Researcher: The target is the molybdopterin synthase sulfur carrier subunit from Actinomycetota: MSVKVRIFYPELRRLVDSPDEVRVSGATVGECLADLAERYPGAGKLLLDARGHLLPQVYVFVNMESMYKADLARAVTAKDELIIAVLASGG

The starting antibody Fv is: VH: EVQLLESGGGLVQPGGSLRLSCAASGFTFSDTEMSWVRQAPGKGLEWVSAISSSGGSTYYADSVKGRFTISRDNSKNTLYLQMNSLRAEDTAVYYCAKDAHIFNYWGQGTLVTVSS VL: DIQMTQSPSSLSASVGDRVTITCRASQSISEYINWYQQKPGKAPKLLIYAGDILASGVPSRFSGSGSGTDFTLTISSLQPEDFATYYCQQPGGDYSSTFGQGTKVEIK

Co-folded model of the target and the binder:
Amino acid sequence: MSVKVRIFYPELRRLVDSPDEVRVSGATVGECLADLAERYPGAGKLLLDARGHLLPQVYVFVNMESMYKADLARAVTAKDELIIAVLASGG
Amino acid sequence: EVQLLESGGGLVQPGGSLRLSCAASGFTFSDTEMSWVRQAPGKGLEWVSAISSSGGSTYYADSVKGRFTISRDNSKNTLYLQMNSLRAEDTAVYYCAKDAHIFNYWGQGTLVTVSS
Amino acid sequence: DIQMTQSPSSLSASVGDRVTITCRASQSISEYINWYQQKPGKAPKLLIYAGDILASGVPSRFSGSGSGTDFTLTISSLQPEDFATYYCQQPGGDYSSTFGQGTKVEIK
């Protein structure tokens, strides 16, 4: 079973062959991000720090909900869509 | 089901204070960022304030900074907005919104009128 | 600061019409933009998130598109319940949000 990923992170999109057709394997958000990092060299450094936490500028959404920042254990299914974004400061 | 219920609106004179409350249910409030968004009569939406899930970080629009204080009590599943030094331009319906980036659920709003 | 400018400010349309609303950002942004519908006397309702994903329960006649600075909400065949005001929104990394000024869709 695979989880669809939408990418709104320009540097990450450049690492991905078909950035509008990304799917990853995993039962949790963290596992999905790890699979993404394994599939695309360099993706891990764009998403996670050395301790495995999301970088401060990186935002992840599961469907229409913001992921609680520390909750990489959040369960996902093939019916879910992950959204990875870097959001601009609007002032 | 997600429910948000605002209260505490009313008529107040310029320079006065009000405290708004938003009772939340149907989701894990303590894991959720929350926001206040307002709408002046006949006007568009304006973001006012946001708060992290723990309450440790708070954010304000420039128009209210220094006058409004957002807070939360996670044991009561309640979001608050303390509004001080109110001005006529603060007259609006104030909405409690779930999330700080995608306002996926909204309360019905509470009207604040600031008038002499 | 990012400003979101909607056009038109209002439009009149008939049931069955195709309606297009645009939202322009003052700077190039990610495609992560949300759309809300608000009926008179009611709270806003999330319509589209992440540019083109329909929120739960939203009919397929609604669609979103766009990139860079120009974003579009389309209603393919306007229904009586679609007469409302529509807002775009860009979320910020500093937790601030910027709304467009709104587009009122009225009965012709």

Where is the site?

Modeller: It spans a sheet face bearing target Arg6, Phe8, Tyr59, Phe61 and Ile83, the loop around Met64, and the tail from Leu87 onward. Numbering runs sequentially along each chain. All structures and binding effects are model predictions, so experiments could disagree.

Researcher: Light-chain Ile53 in CDR-L2 rests against target Arg6 and Ile83. How does p.Ile53Arg stack up against the starting design?

Modeller: Ahead in predicted binding, so it becomes the parent. The arginine forms a salt bridge with target Glu81, which probably outweighs its closeness to the positive Arg6.

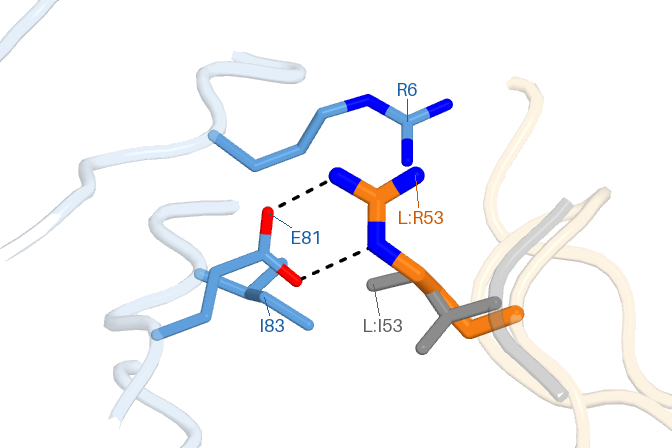
Light-chain p.Ile53Arg near target Arg6, Glu81 and Ile83, with the old side chain gray, the new orange and target residues blue. In every panel, a dashed line is a polar contact in that particular model; the text counts only contacts that most of the models share.

Researcher: Light-chain Asp52 pairs with target Arg6, and Arg53 with Glu81. Should I prioritize p.Asp52Phe + p.Arg53Gly?

Modeller: No, predicted binding falls sharply. Phenylalanine meets target Arg6 and Phe8, while glycine makes no lasting contact. Nonpolar contact seemingly cannot replace the lost salt bridges.

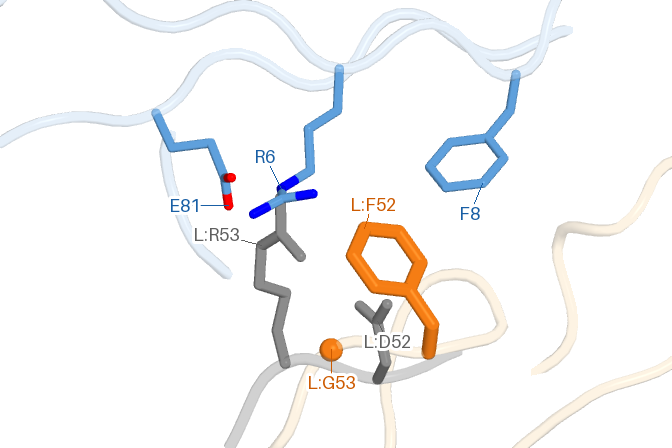
Light-chain p.Asp52Phe + p.Arg53Gly near target Arg6, Phe8 and Glu81.

Researcher: In CDR-H3, heavy-chain Asp99 hydrogen-bonds to target Ser66, and His101 touches Tyr59, Phe61 and Leu87. Is p.Asp99Gly + p.His101Phe favourable?

Modeller: No, it is predicted to be strongly unfavourable. Phenylalanine keeps histidine's partners, but glycine gives up the Ser66 bonds, and nearby contacts with target Met64 disappear. A looser hold on that loop may be responsible.

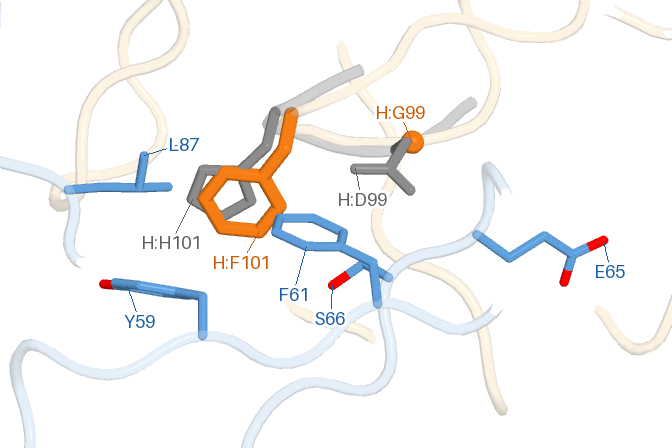
Heavy-chain p.Asp99Gly + p.His101Phe near target Tyr59, Phe61, Ser66 and Leu87.

Researcher: Light-chain Asp52 pairs with target Arg6, and Gly92 in CDR-L3 grazes Leu87 and Ala88. Is p.Asp52Asn + p.Gly92Phe a downgrade?

Modeller: Yes, a large predicted downgrade. Asparagine reduces the salt bridge to a hydrogen bond. Phenylalanine reaches target Leu87, but light-chain Pro91 loses it. Either lost charge or added bulk could be the cause.

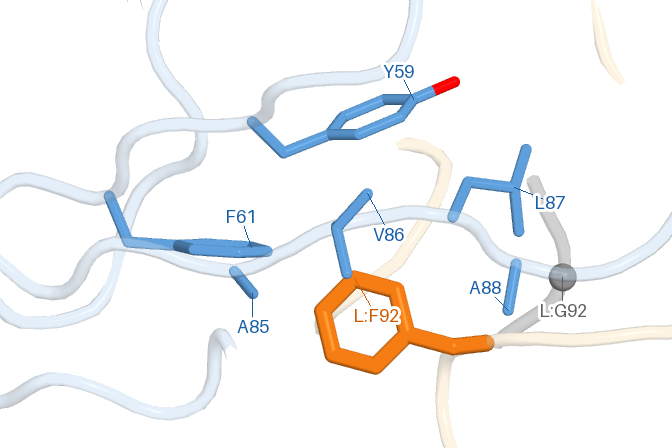
Light-chain p.Gly92Phe near target Tyr59, Phe61, Leu87 and Ala88.

Researcher: Light-chain Tyr32 in CDR-L1 lies against target Phe8, Phe61 and Ile83, while Gly51 has no stable contact. What happens to affinity with p.Tyr32Phe + p.Gly51Asn?

Modeller: Predicted affinity rises, making this the parent. Phenylalanine keeps those partners and adds target Leu87, while asparagine brushes Arg6. Shedding a hydroxyl may suit this hydrophobic patch, though either mutation could contribute.

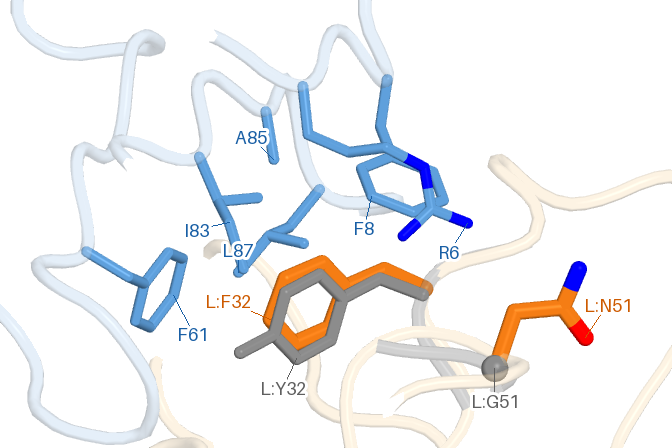
Light-chain p.Tyr32Phe + p.Gly51Asn near target Arg6, Phe8, Phe61, Ile83 and Leu87.

Researcher: Heavy-chain Asp99 bonds to target Ser66, and light-chain Phe32 covers that patch. Is heavy-chain p.Asp99Asn + light-chain p.Phe32Tyr expected to increase affinity?

Modeller: No, a large decrease is expected. Asparagine bonds to target Met64 and Glu65 instead, and tyrosine loses Leu87. Both shifts plausibly hurt.

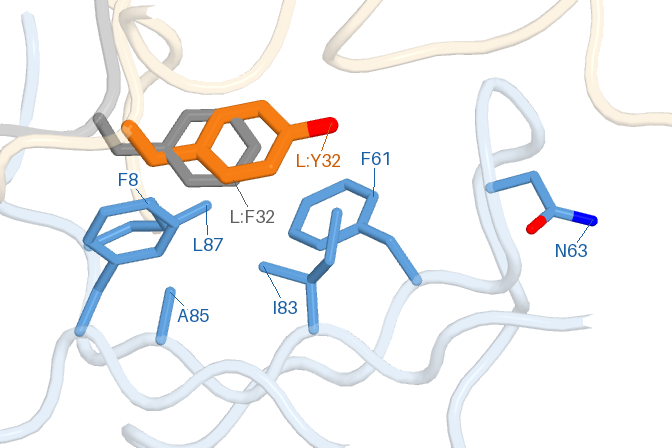
Light-chain p.Phe32Tyr near target Phe8, Phe61, Ile83 and Leu87.

Researcher: The backbone of light-chain Gly93 hydrogen-bonds to target Tyr59 and Ala88. How does p.Gly93Ser compare with the parent?

Modeller: Roughly level in predicted binding, so the parent stays. Serine adds contact with target Leu87 and preserves both bonds, which apparently do not require glycine.

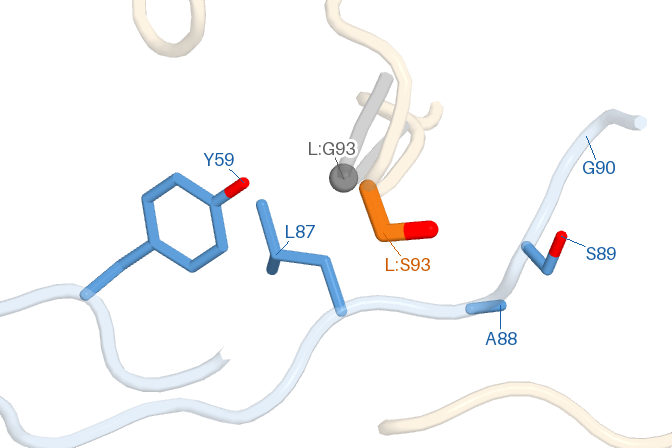
Light-chain p.Gly93Ser near target Tyr59, Leu87 and Ala88.

Researcher: Heavy-chain Ser53 in CDR-H2 touches target Tyr68, and Ile102 sits against Phe61 and Met64. Does p.Ser53Val + p.Ile102Tyr deserve priority?

Modeller: No, modelled binding drops steeply. Valine loses Tyr68. Tyrosine bonds to the target backbone at Met64 and Glu65 but leaves Phe61, and neighbouring hydrogen bonds break. The ring may be too bulky here.

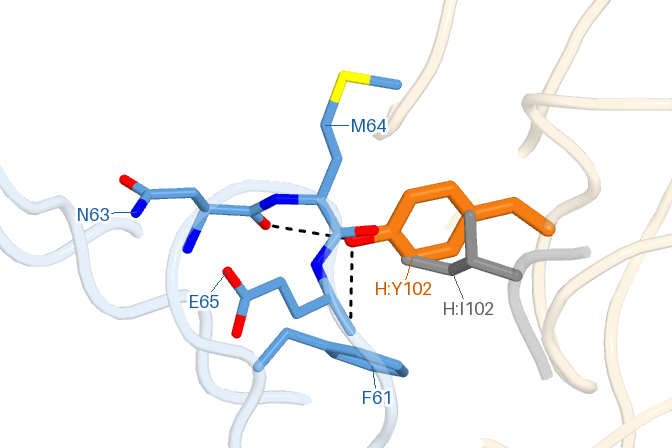
Heavy-chain p.Ile102Tyr near target Phe61, Met64 and Glu65.

Researcher: Light-chain Ile29 has no regular target contact, and Gly93 has its backbone bonds to target Tyr59 and Ala88. Is p.Ile29Asp + p.Gly93Asp a favourable change?

Modeller: Yes, it is predicted to be favourable and becomes the parent. Asp29 hydrogen-bonds to target Ser89. Asp93 keeps the backbone bonds, touches Leu87 and gains a bond to the Gly90 backbone. Together they probably secure the tail, whose backbone offers donors for carboxylates.

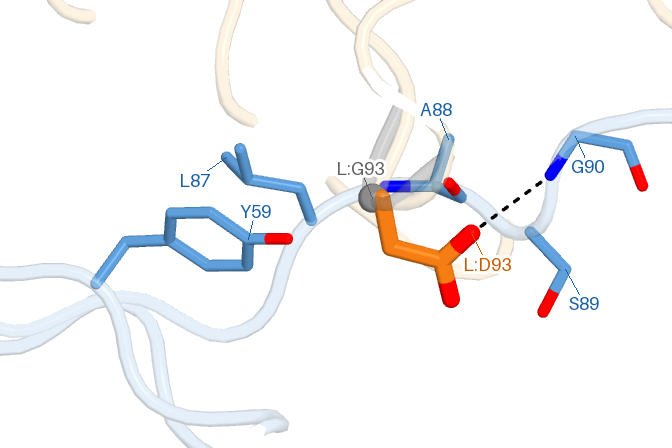
Light-chain p.Gly93Asp near target Tyr59, Leu87, Ala88 and Gly90.

Researcher: Heavy-chain Asp99 still bonds to target Ser66 and its backbone. Should p.Asp99Asn alone count as a downgrade?

Modeller: Yes, predicted binding weakens. Asparagine again turns to target Met64 and Glu65, and heavy-chain His101 also loses its Ser66 bond. Despite the similar shape, an amide seems a poorer hydrogen-bond acceptor here than a carboxylate.

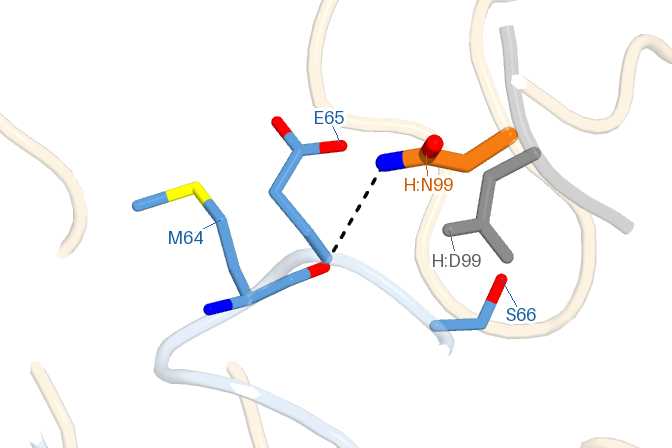
Heavy-chain p.Asp99Asn near target Met64, Glu65 and Ser66.

Researcher: Heavy-chain Lys98 forms a salt bridge with target Glu65, and light-chain Gly92 skims Leu87 and Ala88. What does heavy-chain p.Lys98Asn + light-chain p.Gly92Trp do to affinity?

Modeller: Computed affinity falls sharply. Tryptophan lies along target Ala88 to Gly90, but asparagine loses Glu65. The missing charge, the large ring or both may explain it.

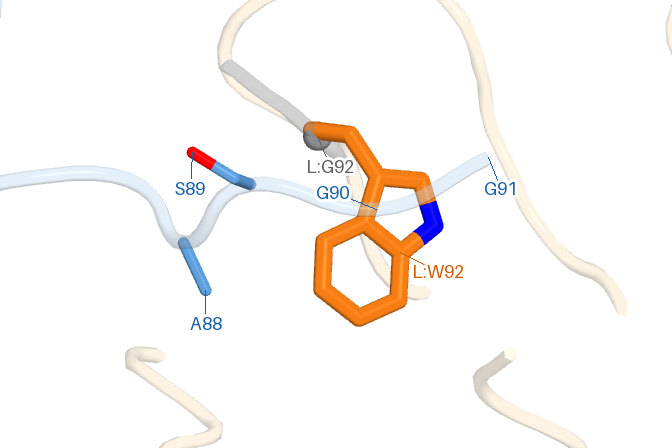
Light-chain p.Gly92Trp near target Ala88, Ser89 and Gly90.

Researcher: Heavy-chain Lys98 pairs with target Glu65, and light-chain Arg53 with Glu81, close to Lys4 and Arg6. Is affinity expected to rise with heavy-chain p.Lys98His + light-chain p.Arg53Asp?

Modeller: No, a steep decline is expected. Histidine loses Glu65, and aspartate pairs with Arg6 but faces the negative Glu81. Leaving both target glutamates without these partners is the likely cost.

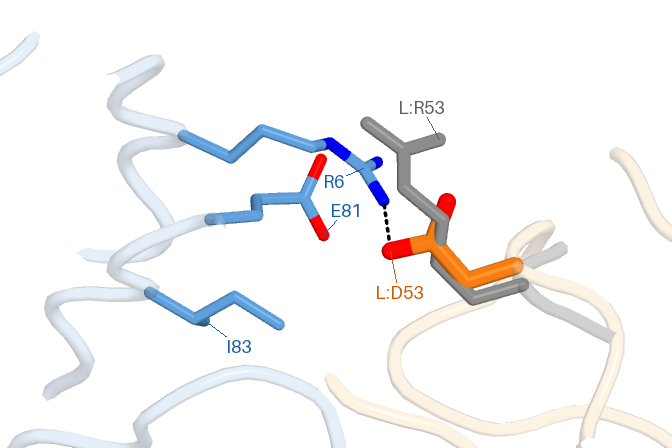
Light-chain p.Arg53Asp near target Arg6, Glu81 and Ile83.

Researcher: Light-chain Ser30 touches target Leu87 and Ala88, and Ser56 just reaches Met64. How does p.Ser30Trp + p.Ser56Trp stack up?

Modeller: Behind the parent in predicted binding. Trp30 adds target Pro10, while Trp56 gains nothing. Light-chain Asp29 loses its bonds to target Ser89, perhaps displaced by its bulky neighbour.

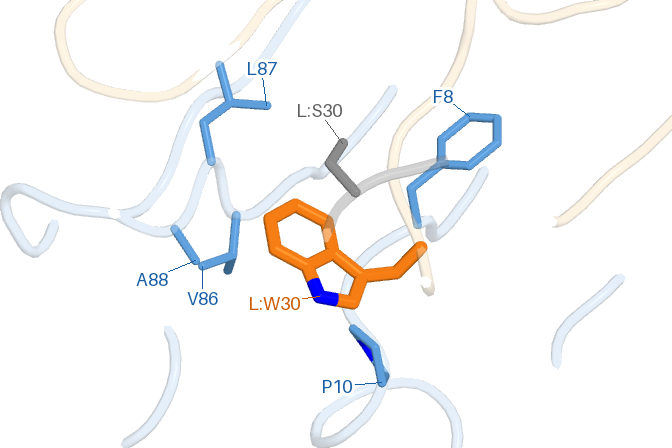
Light-chain p.Ser30Trp near target Pro10, Leu87 and Ala88.

Researcher: Heavy-chain Asp31 in CDR-H1 sits near the like-charged target Asp71. Should I prioritize p.Asp31Asn?

Modeller: There is no particular reason to, as predicted binding is about the same and the parent stays. Asparagine removes the like-charge pairing and touches target Tyr68, so the repulsion was probably minor.

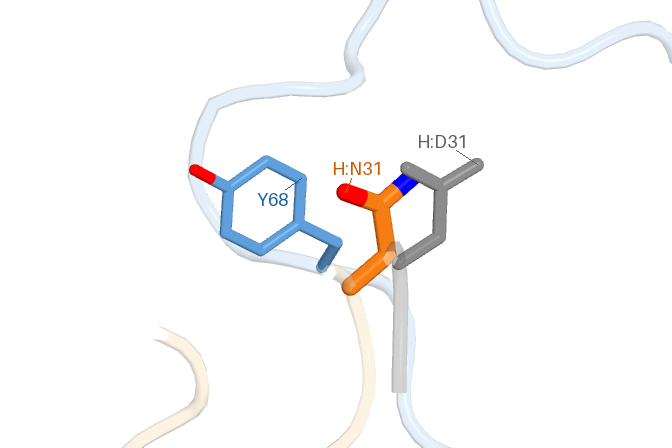
Heavy-chain p.Asp31Asn near target Tyr68.

Researcher: Light-chain Phe32 now contacts target Phe8, Phe61, Ala85 and Leu87, and Ala55 grazes Met64. Is p.Phe32Met + p.Ala55Gly favourable?

Modeller: It is predicted to be neutral and is not carried forward. Methionine retains only Phe8 and Phe61, and glycine loses Met64. Nonpolar cover of those two rings may be enough.

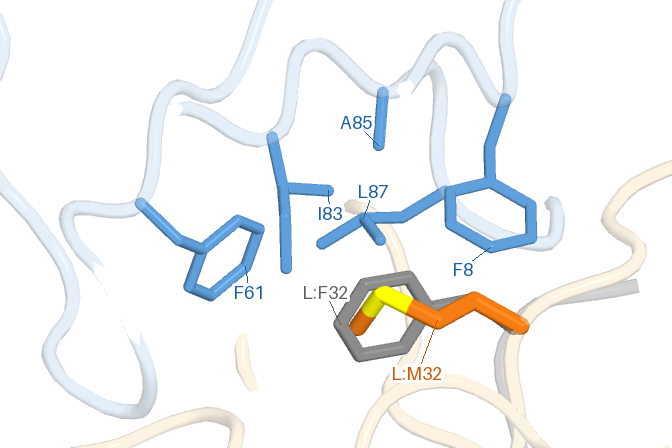
Light-chain p.Phe32Met near target Phe8, Phe61, Ala85 and Leu87.

Researcher: Heavy-chain Ser53 meets target Tyr68, and Ile102 meets Phe61 and Met64. Would p.Ser53Tyr + p.Ile102Glu be a downgrade?

Modeller: Yes, a large predicted one. The complex cannot be placed reliably, so contacts offer no explanation. Burying a charge against Phe61 and Met64 is one possible cause.

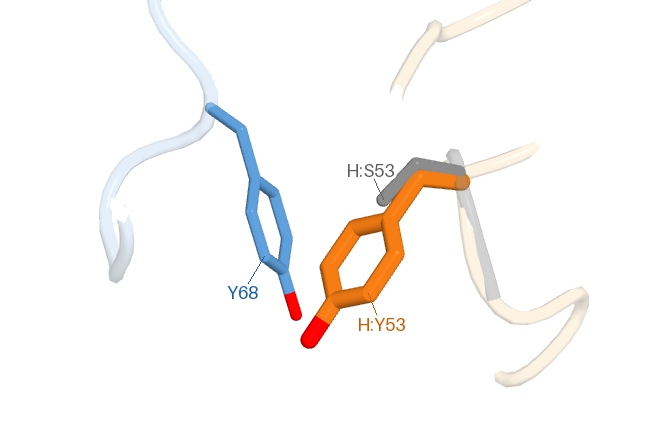
Heavy-chain p.Ser53Tyr near target Tyr68, with the variant laid onto the parent's pose.

Researcher: Which design is best overall?

Modeller: The one carrying light-chain p.Ile29Asp + p.Tyr32Phe + p.Gly51Asn + p.Ile53Arg + p.Gly93Asp. It is predicted to bind far better than the start, with a confidently modelled interface.

Its sequence is: VH: EVQLLESGGGLVQPGGSLRLSCAASGFTFSDTEMSWVRQAPGKGLEWVSAISSSGGSTYYADSVKGRFTISRDNSKNTLYLQMNSLRAEDTAVYYCAKDAHIFNYWGQGTLVTVSS VL: DIQMTQSPSSLSASVGDRVTITCRASQSDSEFINWYQQKPGKAPKLLIYANDRLASGVPSRFSGSGSGTDFTLTISSLQPEDFATYYCQQPGDDYSSTFGQGTKVEIK

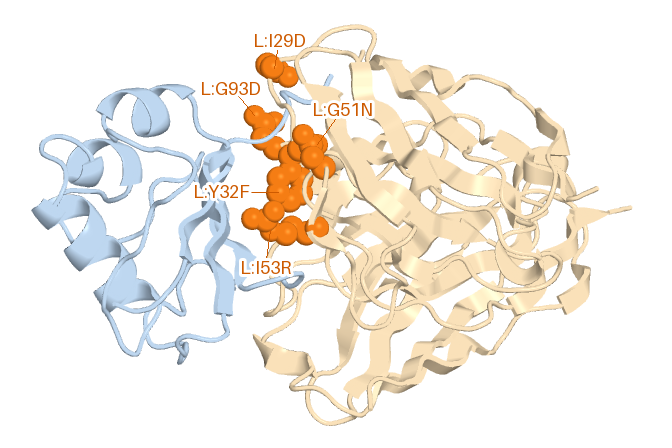
The final complex, with the target pale blue, the binder pale orange and side chains that differ from the start as orange spheres.

Researcher: What does this target want from a binder?

Modeller: The predictions favour a nonpolar centre ringed by matched polar contacts. Light-chain Phe32, or possibly methionine, and heavy-chain Ile102 cover the patch formed by target Phe8, Phe61 and Met64. Around it, light-chain Asp52 and Arg53 complement target Arg6 and Glu81, while heavy-chain Lys98 and Asp99 engage Glu65 and Ser66. Light-chain Asp29 and Asp93 hold the tail through hydrogen bonds.

The predictions argue against removing those salt bridges, replacing heavy-chain Asp99 even with asparagine, putting large rings at light-chain positions 30 or 92, and using tyrosine or glutamate at heavy-chain position 102. Apart from Asp99, these cautions rest on paired mutations, so individual effects remain uncertain.